Refining a nanobody against a DUF1877 protein from Gordonia

The starting design was a 126-residue nanobody (VHH), modelled against a DUF1877 domain-containing protein from Gordonia. The structures and changes in binding described here were computed, not measured. Residues are numbered sequentially along each chain, not by an antibody scheme.

Target: MGIRYYAYPVPGDRIDDAHRDPGLFLGADPLGDAWGLVPVSVETENGETVASDCVFALDAKPRPTMLYLDKAFRVFQDIFSGRDDDSGPRESYTLVEGMPSVSYGQDYSFTPWVRVLDTTDTAAIARDLMLVPLVADDHPALARGITWKAEDINNFLRTAAQFMSDRAAAGDGVVYTIR

Starting design: QVQLVESGGGSVQAGGSLRLSCAASGNTNILNVFGWFRQAPGKEREGVAALRTGIGWTYYADSVKGRFTVSLDNAKNTVYLQMNSLKPEDTALYYCAANSSMLFRYLLREDFYKYWGQGTQVTVSA

The nanobody sat on the target through CDR2 and CDR3. In CDR2, R52 hydrogen-bonded to target T94 and formed a salt bridge with target E97, despite the like charge of target R115 nearby. I55 lay against target P89 and Y93, and W57 against the target loop at G88 and P89. In CDR3, S101 hydrogen-bonded to target D121, while residues 102 to 105 stretched across target P89, E91, Y93, T94, R115, D121 and A124, secured by backbone hydrogen bonds. Every replacement below was made in the nanobody.

Step 1. Judged against the starting design, S101H conferred improved predicted binding. The CDR3 serine gave up its hydrogen bond to target D121, and the histidine only grazed target D118, T120 and D121. Binder L103 also lost touch with target D121 and A124. Histidine can donate a hydrogen bond to an acidic patch, but these contacts did not explain the gain. The variant became the current lead.

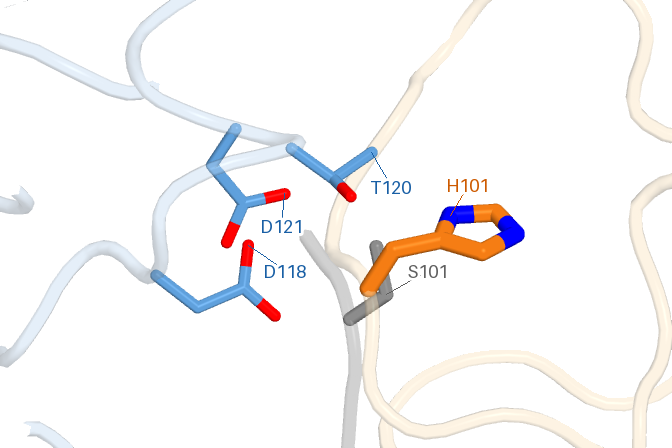
S101H beside target D118, T120 and D121, with the old side chain in gray, the new one in orange and target residues in blue. Only one of the repeated predictions is pictured each time, with dashes for its possible hydrogen bonds; the text goes by what most predictions agree on, which may be fewer bonds.

Step 2. Against the target, the Y59P+Y106R variant was predicted to perform better than the current lead. Neither position 59 in CDR2 nor 106 in CDR3 held a steady contact before or after. Elsewhere, binder H101 gained a hydrogen bond to target D118 and settled against T120, and binder W57 reached target S87. The benefit may have come indirectly through loop shape, and neither replacement could be credited alone. Both were carried forward.

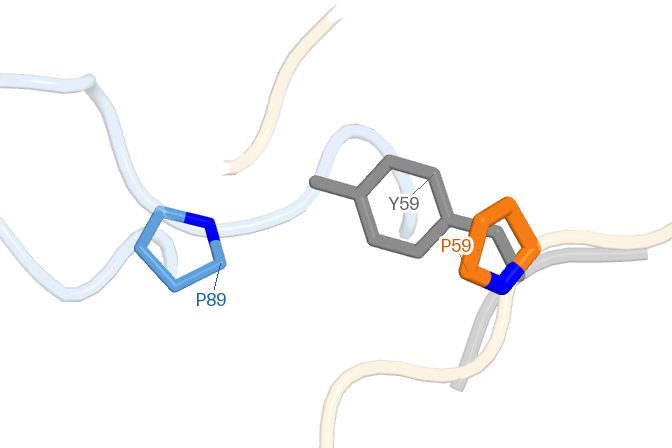
Y59P with target P89.

Step 3. The bottom line on R52T+F104N was much poorer predicted binding. No reliable pose emerged. Threonine could not reproduce the arginine's salt bridge to target E97, and polar asparagine replaced a ring that had rested on target P89, E91 and Y93. Either loss might have been responsible.

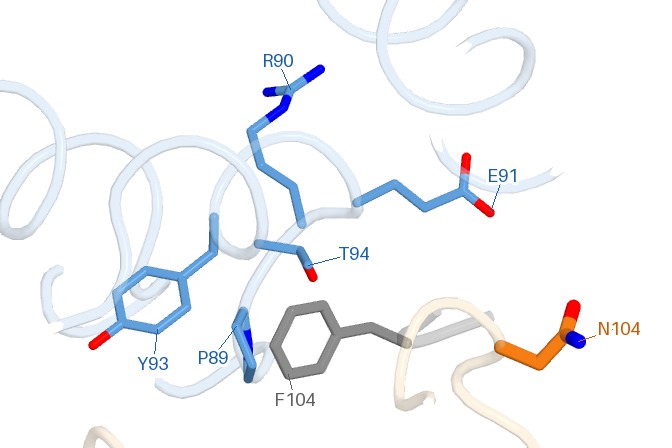
F104N with target P89, R90, E91, Y93 and T94.

Step 4. One would expect the R52Y+R105L variant to bind far more weakly than the current lead. The model could not place it with confidence. Binder R52 had paired with target E97, and binder R105 had lain against target E91 while bonding to it through the backbone. Removing positive charge beside these glutamates was a plausible cause.

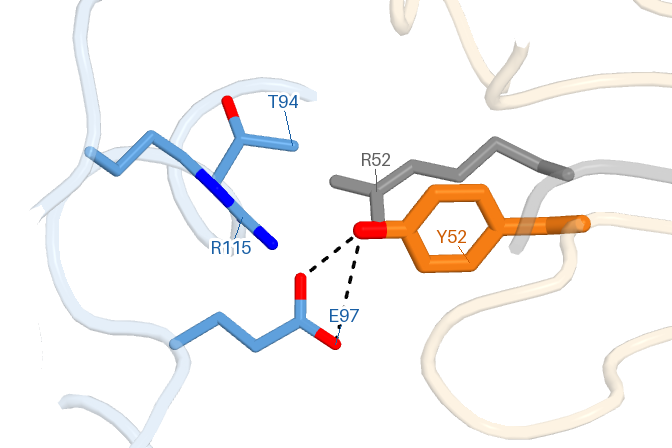
R52Y with target T94, E97 and R115.

Step 5. Judged against the current lead, W57K+F104N conferred greatly diminished predicted binding. The pose was again uncertain. The tryptophan had covered the target loop from D86 to P89, and the phenylalanine had also touched target P89. Exchanging both rings for polar side chains probably stripped away much of the nonpolar packing there.

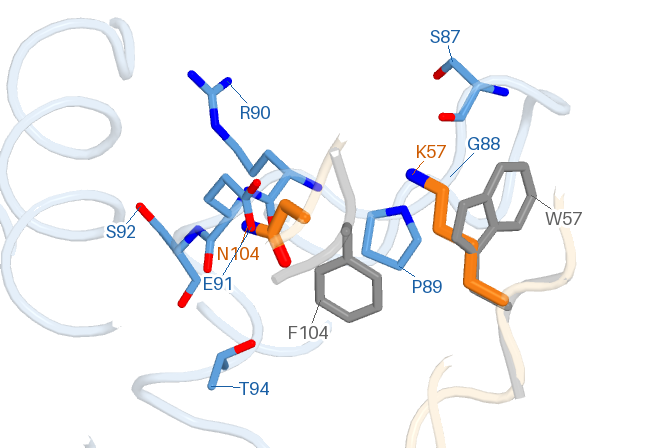
F104N and W57K, laid onto the earlier design's pose, with target S87, G88, P89, R90, E91, S92 and T94.

Step 6. The W57I variant was predicted to perform far worse than the current lead. Of the target loop that the tryptophan had covered, isoleucine touched only P89. Binder I55 shifted from target P89 toward E97, and binder H101 lost its hold on target D118 and T120. Hydrophobicity alone was apparently insufficient, suggesting that the loop needed a broad, flat partner.

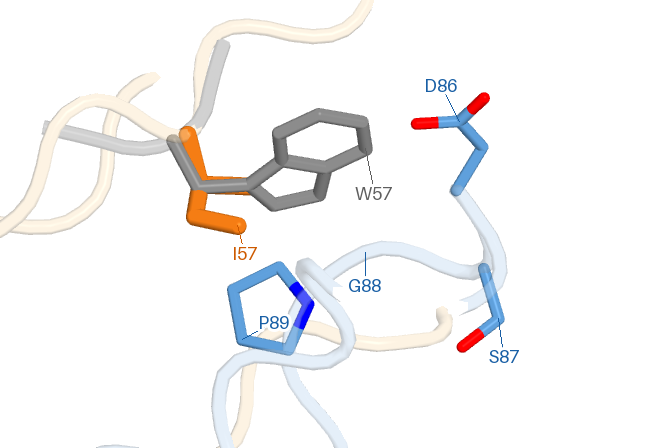
W57I with target D86, S87, G88 and P89.

Step 7. The bottom line on G54N+L103M was much poorer computed binding. No dependable pose was found. In CDR2, G54 had only brushed target E97, while L103 in CDR3 had rested on target E91. Glycine permits backbone turns that other residues resist, but this step could not separate the two replacements.

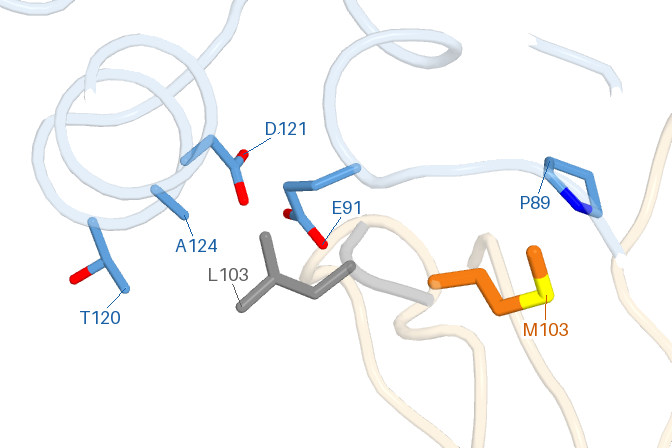
L103M with target P89, E91, T120, D121 and A124.

Step 8. One would expect the P59Y+H101S variant, which restored two starting residues, to bind far more weakly than the current lead. Position 59 still had no steady contact. Serine bonded to target D121 again, in place of the histidine's contacts with target D118 and T120. Binder W57 lost target S87, and binder M102 lost target L117. The result agreed with step 1 in favoring histidine, although the proline may also have mattered.

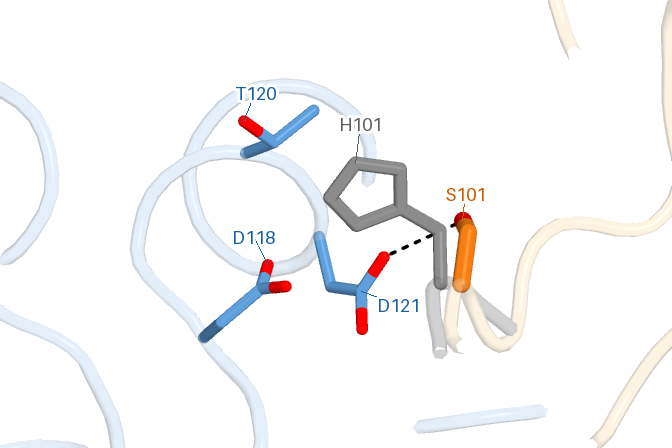
H101S with target D118, T120 and D121.

Step 9. Judged against the current lead, L103M conferred essentially no change in predicted binding. Methionine kept the packing on target E91 and reached T120, while binder R105 gained a hydrogen bond to target S87. The added contacts brought no evident benefit, and leucine was retained. This tolerance pointed to G54N as the likelier cause of the loss in step 7.

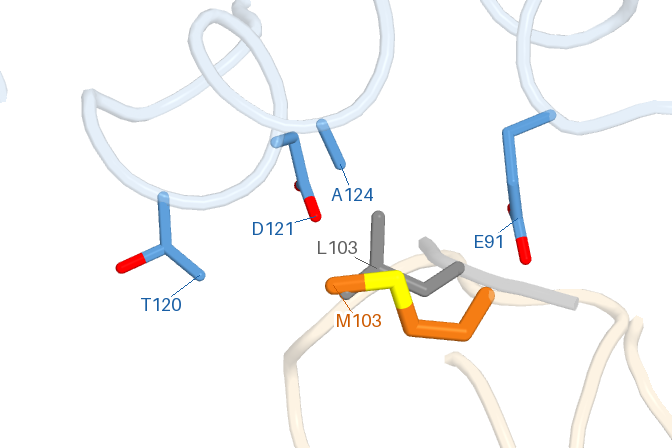
L103M with target E91, T120, D121 and A124.

Step 10. The S100E variant was predicted to perform on par with the current lead. The CDR3 serine had barely reached target D118 and D121, and glutamate made no steady contact. The new charge probably stayed clear of those aspartates and so escaped repulsion. The replacement was not kept.

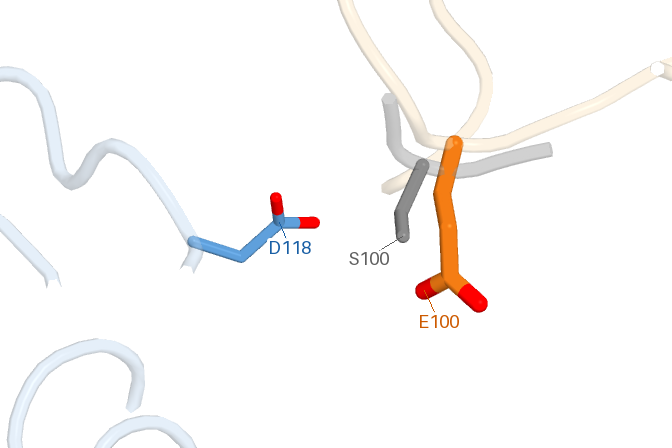
S100E with target D118.

Step 11. The bottom line on W57S was far poorer predicted binding. The complex had no trustworthy pose. Serine offered little surface to cover target D86 through P89, and together with W57I it supported the need for a large ring at this position.

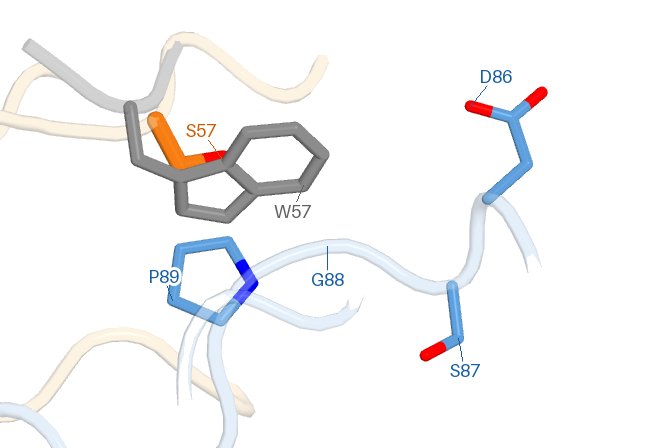
W57S with target D86, S87, G88 and P89.

Step 12. One would expect the F104L variant to bind about as tightly as the current lead. Leucine preserved the packing on target P89 and Y93 and the backbone hydrogen bond to E91, though it no longer packed against that glutamate. Binder H101 lost its bond to target D118, while binder L103 gained contact with target T120. Nonpolar bulk seemed sufficient here without an aromatic ring, but phenylalanine remained in the current lead.

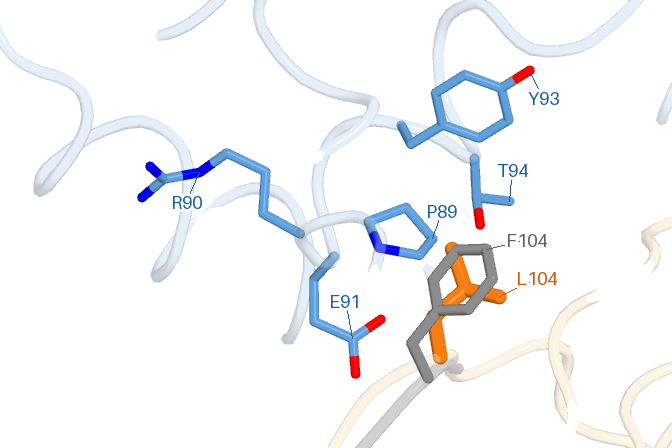
F104L with target P89, R90, E91, Y93 and T94.

Step 13. Judged against the current lead, L103H+F104N conferred sharply diminished predicted binding. No pose could be assigned with confidence. Polar side chains had replaced the hydrophobic pair lying on target P89, E91 and Y93. Every variant containing F104N had now fared badly, which made it a suspect, although it was never tested alone.

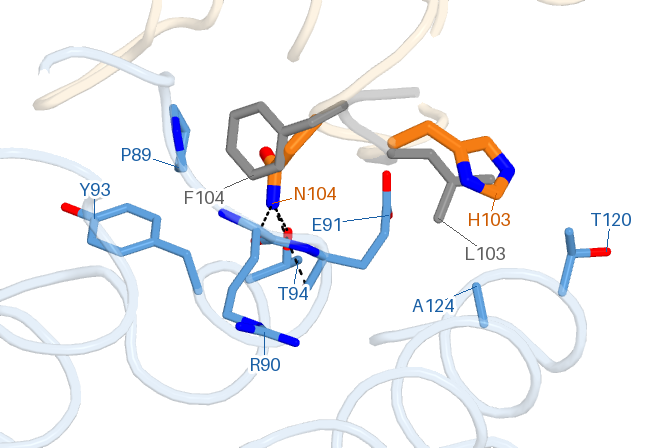
F104N and L103H with target P89, R90, E91, Y93, T94, T120 and A124.

Step 14. The T53D variant was predicted to perform far worse than the current lead. The CDR2 threonine had only skimmed target E97, and aspartate made no steady contact. Binder W57 lost target P89 and binder M102 lost target L117, although binder R105 gained a bond to target S87. Repulsion from target E97 or a change in CDR2 shape may have unsettled the interface.

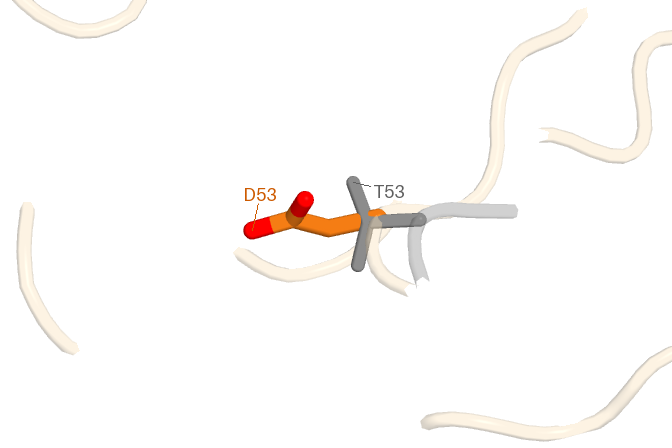
T53D, with no target residue close enough to be drawn.

Step 15. The bottom line on L103Y+F104M was poorer predicted binding. Methionine retained the phenylalanine's contacts and added target R90, whereas tyrosine only grazed target E91 and T120, losing the leucine's packing on E91. The contacts hinted at a poor fit for the tyrosine, but neither replacement was isolated.

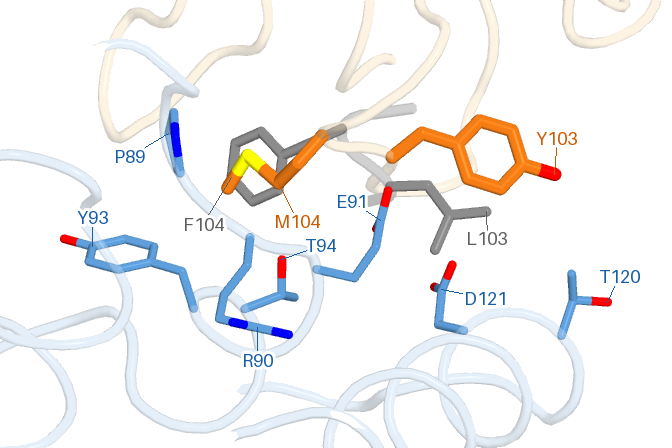
F104M and L103Y with target P89, R90, E91, Y93, T94, T120 and D121.

Step 16. One would expect the R52Y+I55M variant to bind much more weakly than the current lead. Its placement was uncertain. The isoleucine had rested on target P89 and Y93, with a backbone hydrogen bond to E97. As in steps 3 and 4, the arginine's salt bridge to target E97 was forfeited, a likely shared cause, though always accompanied by another replacement.

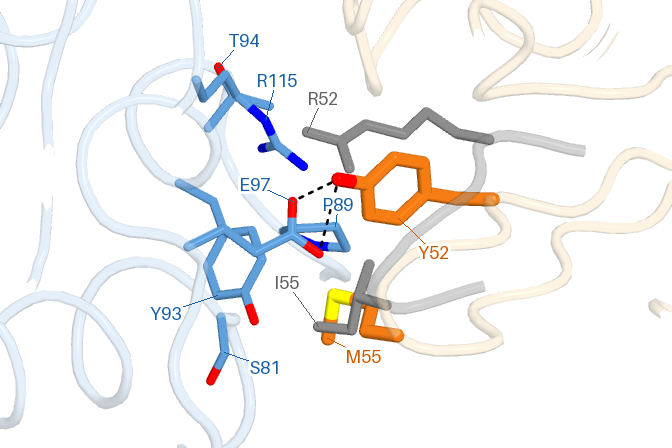
I55M and R52Y with target S81, P89, Y93, T94, E97 and R115.

Step 17. Judged against the current lead, R105K+R109E conferred improved predicted binding. Lysine kept the positive charge, the packing on target E91 and the backbone hydrogen bond to it. Position 109, further along CDR3, had no steady contact with either side chain. The contacts therefore left the gain unexplained, and both replacements were carried forward.

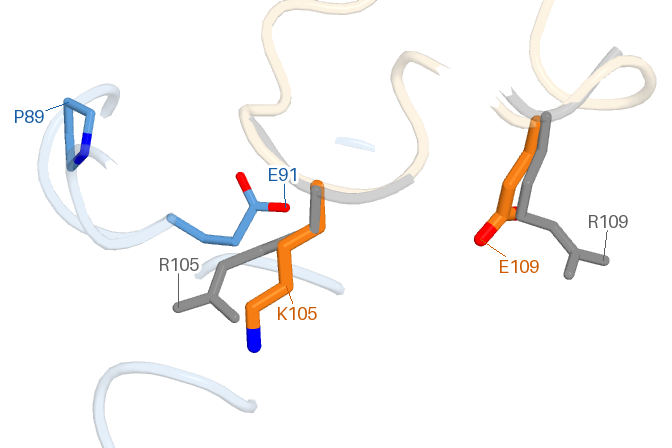
R105K and R109E with target P89 and E91.

Step 18. The I55S+L103N variant was predicted to perform far worse than the current lead. Serine added a hydrogen bond to target E97 but lost P89. Asparagine barely met target E91, where leucine had packed against target E91, D121 and A124. The pose shifted, bringing binder N29 and I30 to target H19 and drawing binder W57 off target S87 and G88. The new contacts apparently could not compensate for the lost hydrophobic packing.

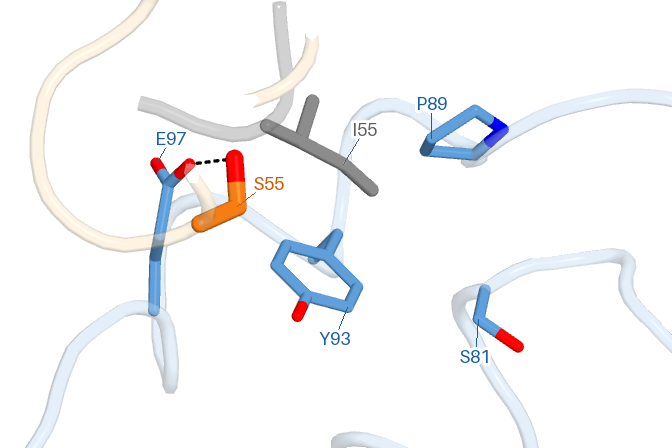
I55S with target S81, P89, Y93 and E97.

The best design was the one from step 17, carrying Y59P+S101H+R105K+Y106R+R109E. It was predicted to bind far better than the starting design, and its interface was modelled with confidence.

Final design: QVQLVESGGGSVQAGGSLRLSCAASGNTNILNVFGWFRQAPGKEREGVAALRTGIGWTPYADSVKGRFTVSLDNAKNTVYLQMNSLKPEDTALYYCAANSHMLFKRLLEEDFYKYWGQGTQVTVSA

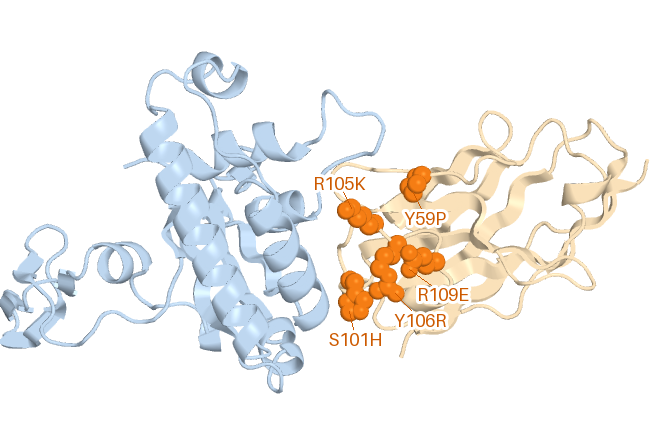
The final complex, with the target in pale blue, the binder in pale orange and the side chains that differ from the start as orange spheres.

The predictions favored a binder that covered the target's S87 to P89 loop with tryptophan at 57 and met target P89 and Y93 with hydrophobic residues: isoleucine at 55 and phenylalanine or leucine at 104. Leucine or methionine at 103 suited the surface around target E91. The acidic sites appeared to want arginine at 52 for target E97, histidine at 101 for target D118, and lysine or arginine at 105 beside target E91. Binder M102, never varied, supplied backbone hydrogen bonds to target T94 and D121. The clearest changes to avoid were a smaller residue at 57 and aspartate at 53. On the less direct evidence of paired replacements, the predictions also disfavored losing R52 or G54 and placing polar side chains at 55, 103 or 104.